Client: What surface of the target does this minibinder cover?

Consultant: Mainly a helix with an exposed strip of hydrophobic side chains, bordered by charged ones, and a nonpolar patch on a second helix. The target is an MPN domain-containing protein from Gammaproteobacteria.

Client: Here is the target sequence: MRARSRVRESTVVRTAPPEGAVRTREDRTISQALRILEQRLVGAGVLLNEVATCGAFFQLRLGSEEREHFEVAFLNAQHQLIAVERLFSGTVDGAEVHPRIVAQRALALNASAVLVAHNHPSGRSEPSALDRALTTRLKSALGLVAVRLLDHFVVTTREATSMAARGWV

And here is the 71-residue starting binder: SQEKVERLMEEMIEANDAGDDERFASVARELKEELERDRRENGIVLSRDEEALLFELKLPIAEYDRKRRSQ

How are the variants compared?

Consultant: The structures, and whether a mutation helps, harms or maintains binding, come from computation rather than measurement.

Client: What does Pro60Tyr/Ala62Lys do, in the binder's third helix?

Consultant: Pro60 rests on target Leu41, while Ala62 has no stable contact. The pair is predicted to strengthen binding greatly, and this design becomes the current lead. Tyr60 lies against target Leu37 and Arg40, hydrogen-bonding to the arginine, and binder Lys67 gains a hydrogen bond to the backbone of target Ala44. Lys62 finds no partner, so the tyrosine, with its broad ring and polar tip, is the likelier contributor, though neither mutation is tested alone.

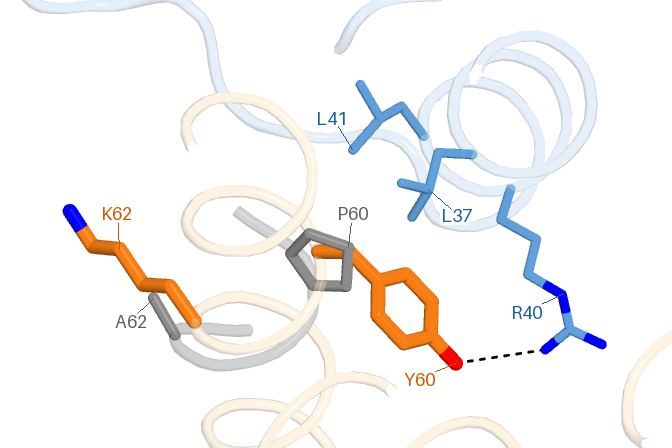
Pro60Tyr/Ala62Lys near target Leu37, Arg40 and Leu41, with old side chains in gray, new ones in orange and target residues in blue. In every panel, a dashed line is a polar contact in that particular model; the description keeps to bonds found in a majority of the models.

Client: And Glu6Asp/Asp21Asn, in the first and second helices?

Consultant: Glu6 sits near the similarly charged target Glu26, and Asp21 forms a salt bridge with target Arg40. Predicted binding is about the same, so the lead stays. The binder shifts, and Asp6 pairs with target Arg25 but approaches target Asp27, perhaps trading one repulsion for another. Asn21 holds Arg40 through a hydrogen bond.

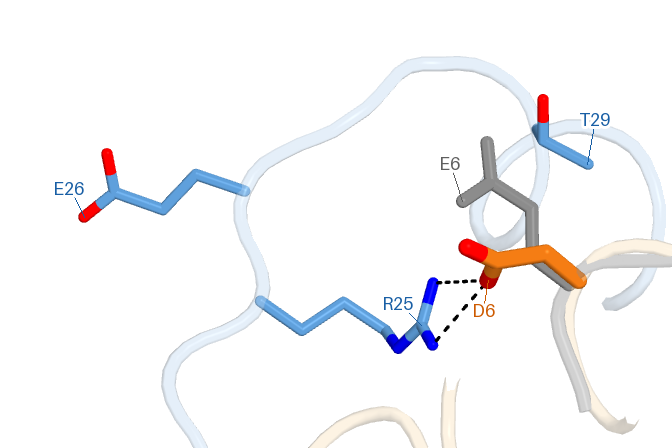
Glu6Asp beside target Arg25, Glu26 and Thr29.

Client: What about Gln2Phe/Arg48His?

Consultant: Gln2, in the first helix, has no lasting contact; Arg48, in the third, touches target Leu60 and hydrogen-bonds to the backbone of target Gln59. The pair is predicted to preserve binding and is not kept. Phe2 stays unengaged, while His48 touches Leu60 and bonds to its backbone, apparently an even exchange.

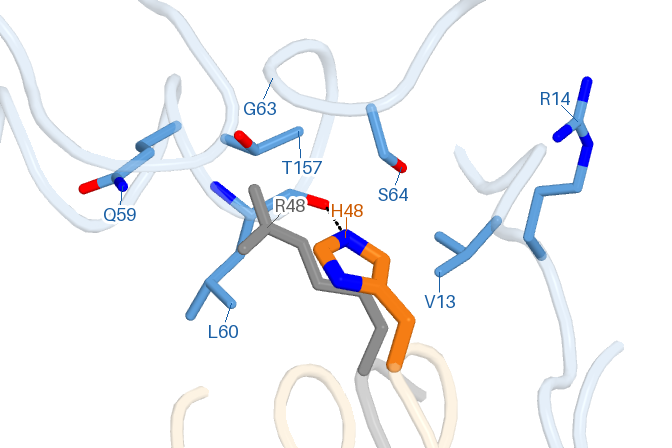
Arg48His with target Gln59, Leu60 and Ser64.

Client: How does Phe24Asp fare?

Consultant: Phe24, in the second helix, covers target Ile36, Leu37 and Arg40. Predicted binding hardly changes, and the lead stands. The binder repositions and Asp24 forms a salt bridge with Arg40, which may offset the lost packing.

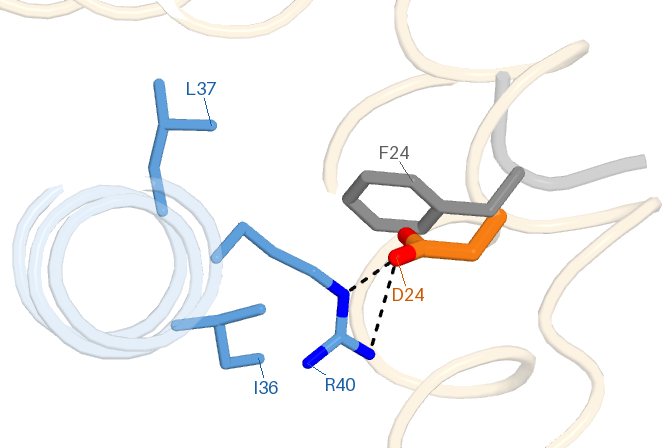
Phe24Asp facing target Ile36, Leu37 and Arg40.

Client: And Met9Trp, in the first helix?

Consultant: Met9 lies across target Thr29, Ile30 and Ala33. The mutation is predicted to leave binding much as it is, so methionine stays. Tryptophan reaches the same residues as the binder shifts, suggesting that extra bulk fits but adds little.

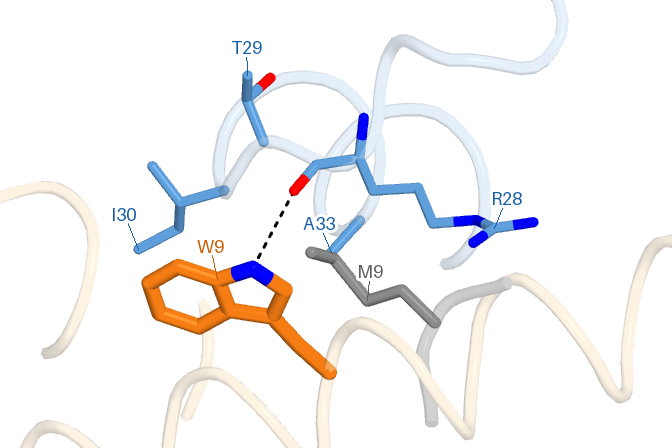
Met9Trp against target Thr29, Ile30 and Ala33.

Client: What happens with Asn16Ser, further along that helix?

Consultant: Asn16 touches target Ile36 and hydrogen-bonds to target Arg40. Predicted binding is similar, with no change of lead. Serine keeps only the Ile36 contact, so that hydrogen bond seems dispensable.

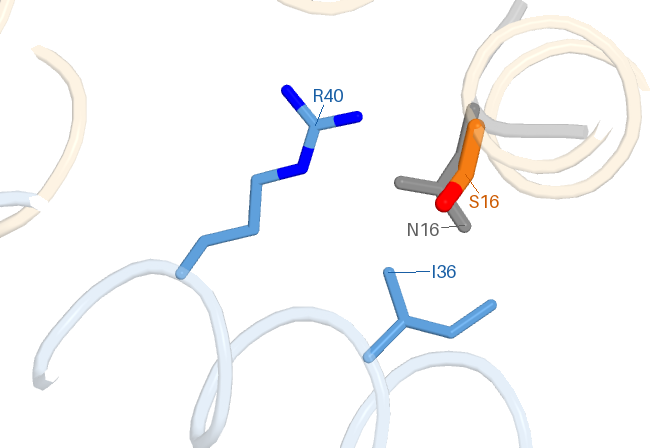
Asn16Ser next to target Ile36 and Arg40.

Client: What of Ser47Gln/Glu56Met?

Consultant: Ser47, in a loop, grazes target Val13; Glu56, in the third helix, leans on target Leu37 and Leu41. This design is predicted to weaken binding and is set aside. Gln47 reaches target Arg4, and Met56 keeps both leucines and adds target Glu38. Elsewhere, binder Met9 loses target Ala33 and binder Asp49 loses target Leu34. Those losses may explain the result, but neither mutation can be singled out.

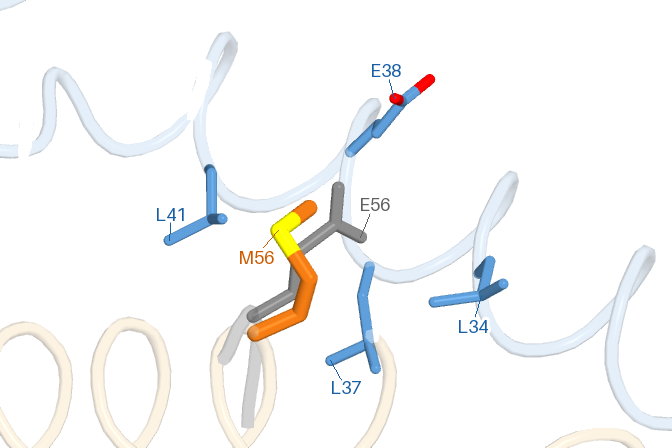
Glu56Met among target Leu34, Leu37, Glu38 and Leu41.

Client: And Ile13Val/Leu53Tyr?

Consultant: Ile13, in the first helix, contacts target Gln32, Ala33 and Ile36; Leu53, in the third, contacts target Ile30 and Leu34. Predicted binding is weaker, so the lead holds. Valine retains only Ile36, and tyrosine settles on target Ala33, Leu34 and Leu37. Shrinking one side chain while enlarging another plausibly spoils the fit along the hydrophobic strip.

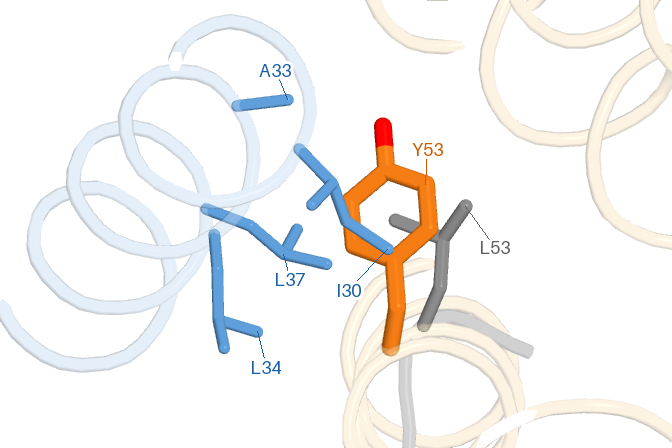
Leu53Tyr with target Ile30, Ala33, Leu34 and Leu37.

Client: How about Ser47Asp/Glu50Leu?

Consultant: Ser47 only brushes target Val13, and Glu50, in the third helix, meets target Ile30. The pair is predicted to maintain binding and is not adopted. Asp47 has no steady partner, and Leu50 still meets Ile30, so a greasier side chain seems to offer little here.

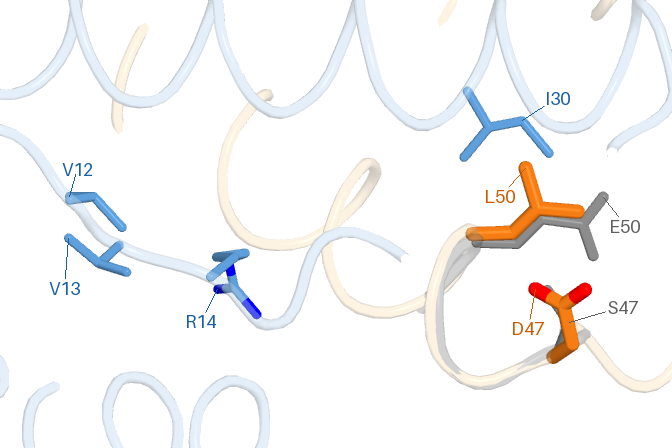
Ser47Asp/Glu50Leu near target Val12, Val13, Arg14 and Ile30.

Client: What does Phe55Pro do, in the third helix?

Consultant: Phe55 sits on the target's nonpolar patch, touching Thr53, Ala56, Phe57 and Leu60. Proline is predicted to impair binding severely and is rejected. It touches only Leu60, and the binder moves. Lost packing probably combines with helix distortion, since proline cannot donate a backbone hydrogen bond.

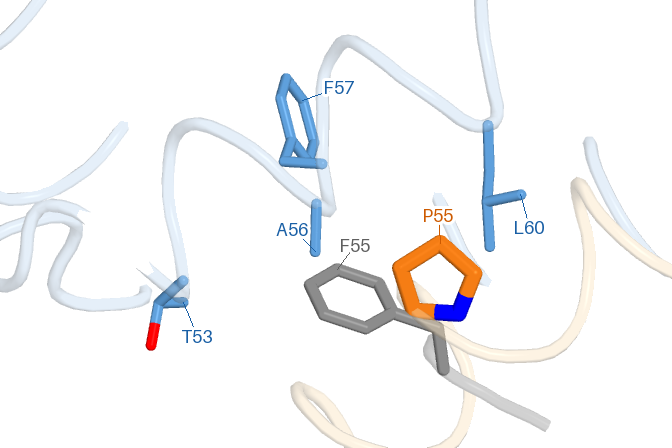
Phe55Pro over target Thr53, Ala56, Phe57 and Leu60.

Client: And Asn42Ser/Glu50Asp?

Consultant: Asn42, in the second helix, makes no consistent contact, while Glu50 touches target Ile30. Predicted binding stays level, and the lead is unchanged. Ser42 remains unengaged and the shorter Asp50 just skims Ile30, suggesting that this contact matters little.

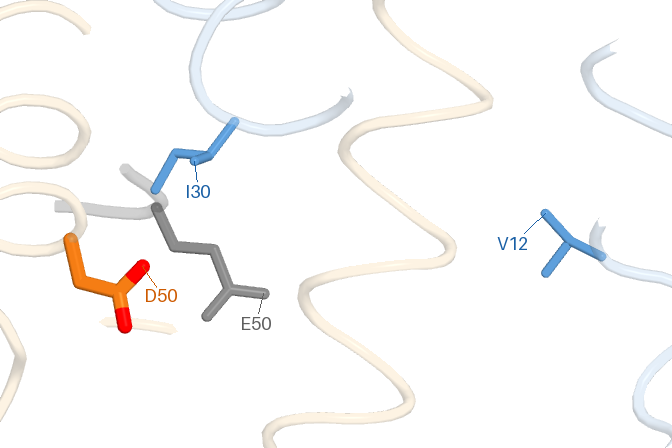
Glu50Asp beside target Val12 and Ile30.

Client: What comes of Met9Phe/Asp21Gln?

Consultant: Met9 spans target Thr29, Ile30 and Ala33, and Asp21 pairs with target Arg40. Together the mutations are predicted to diminish binding, so they are dropped. Phe9 misses Ala33, and Gln21 replaces the salt bridge with a hydrogen bond. Either could contribute, but bulk or lost charge alone is a poor explanation, since Trp9 and Asn21 are tolerated in other designs.

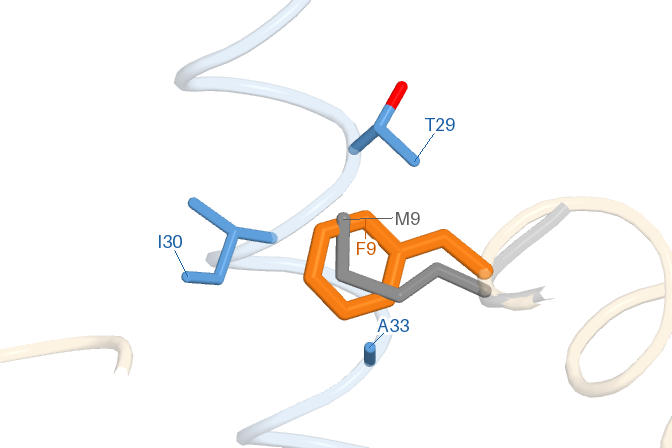
Met9Phe against target Thr29, Ile30 and Ala33.

Client: And Arg48Ser/Leu57Lys, both in the third helix?

Consultant: Arg48 engages the target's Gln59 backbone and Leu60, while Leu57 rests on target Leu37. Predicted binding is far weaker, and the lead remains. The binder shifts, Ser48 has no stable contact, and Lys57 lies against Leu37. Placing a charge on the hydrophobic strip is probably costly, though losing the arginine's contacts may matter too.

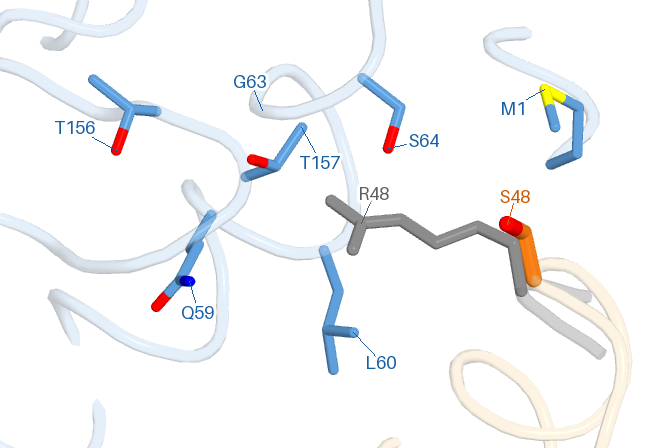
Arg48Ser with target Gln59, Leu60 and Ser64.

Client: How does Phe55Trp compare?

Consultant: Phe55 covers target Thr53, Ala56, Phe57 and Leu60. Tryptophan is predicted to weaken binding sharply and is discarded. It keeps only Ala56 and Leu60 as the binder is displaced, which suggests that the larger ring fits this patch poorly.

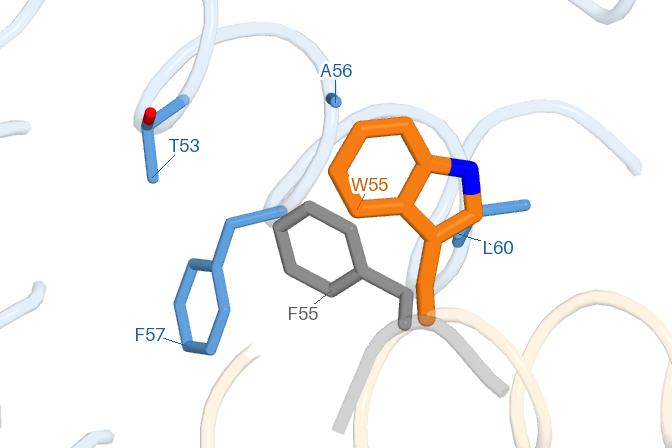
Phe55Trp over target Thr53, Ala56, Phe57 and Leu60.

Client: And Phe55Leu?

Consultant: It replaces the same ring on the same patch. Predicted binding is stronger, making this the current lead. Leu55 gives up target Thr53 but keeps Ala56, Phe57 and Leu60. A compact, helix-friendly hydrophobic residue may seat more comfortably, though new contacts elsewhere, with target Arg4 and Val7, could also contribute.

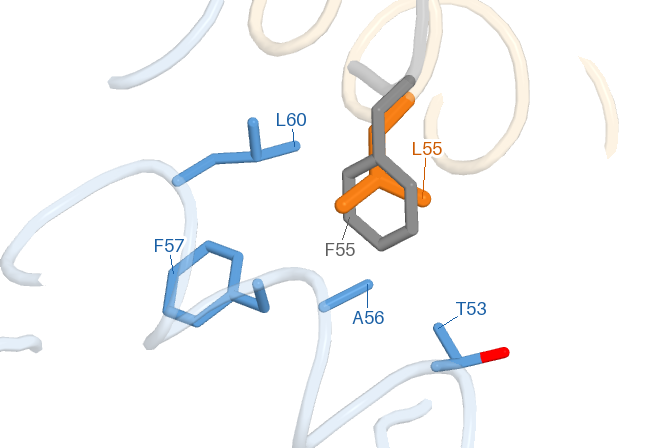
Phe55Leu over target Thr53, Ala56, Phe57 and Leu60.

Client: What about Glu56Lys?

Consultant: In this lead, Glu56 touches target Leu37, Leu41 and the like-charged Glu38. Reversing the charge is predicted to leave binding about the same, so glutamate stays. Lys56 contacts target Leu34, Leu37 and Leu41 and forms a salt bridge with Glu38, but it also nears target Arg61. Attraction and repulsion may cancel.

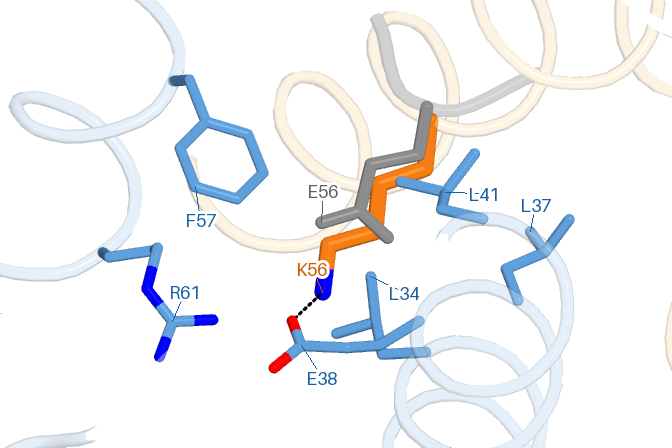
Glu56Lys among target Leu34, Leu37, Glu38, Leu41 and Arg61.

Client: And Ala52Arg, a turn earlier in that helix?

Consultant: Ala52 scarcely reaches target Leu34 and Leu60. Arginine is predicted to boost binding, and this design becomes the current lead. Arg52 lies along target Leu34, Leu60 and Arg61 and forms a salt bridge with target Glu38. Filling an underused space while pairing charges probably outweighs repulsion from Arg61.

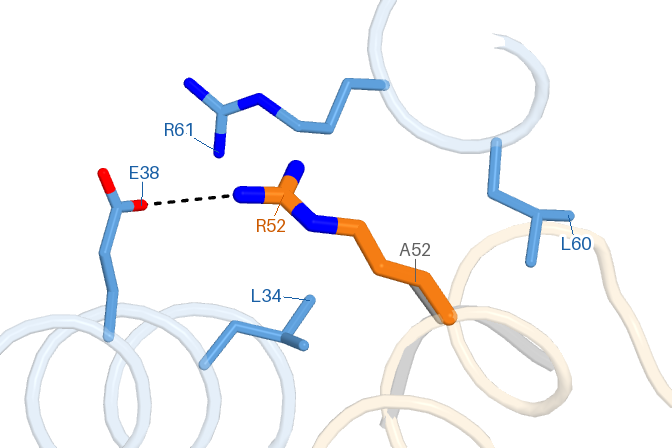
Ala52Arg with target Leu34, Glu38, Leu60 and Arg61.

Client: What does Asp49Gly do?

Consultant: Asp49, early in the third helix, touches target Ile30 and Leu34. Predicted binding is essentially unchanged, and aspartate stays. Glycine makes only glancing contact with them, so this side chain appears to contribute little.

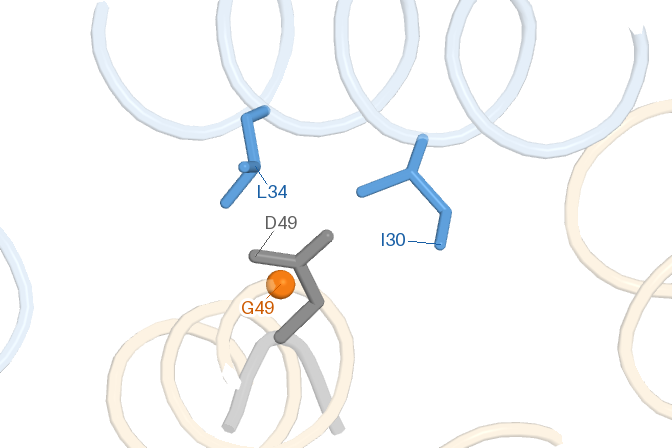
Asp49Gly beside target Ile30 and Leu34.

Client: Which design is best overall?

Consultant: The one carrying Ala52Arg/Phe55Leu/Pro60Tyr/Ala62Lys. Its predicted binding is far stronger than the starting binder's, and its interface is modelled with confidence. Its sequence is: SQEKVERLMEEMIEANDAGDDERFASVARELKEELERDRRENGIVLSRDEERLLLELKLYIKEYDRKRRSQ

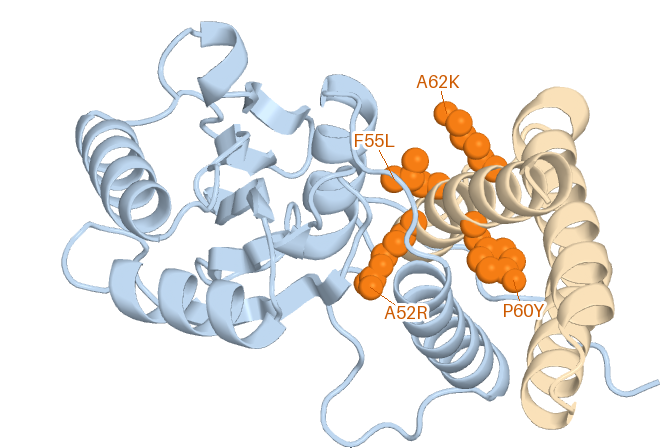
The whole final complex, with the target in pale blue, the binder in pale orange and side chains that differ from the start as orange spheres.

Client: So what does this target want from a binder?

Consultant: The predictions favor hydrophobic coverage of the target strip from Ile30 to Leu37, supplied by binder Met9, Ile13, Leu53 and Leu57. At binder position 55 they favor leucine, facing target Ala56, Phe57 and Leu60. They also favor side chains that combine packing with a polar bond: Arg52 reaching target Glu38, and probably Tyr60 reaching target Arg40. Binder positions 16, 24, 49 and 50 tolerate the substitutions tried, and a new salt bridge alone does not guarantee a predicted gain.

Above all, the predictions argue against proline or tryptophan at binder position 55. Lysine at 57, valine at 13 and tyrosine at 53 also look unfavorable, as do Met9Phe/Asp21Gln and Ser47Gln/Glu56Met, although all of those warnings rest on paired mutations.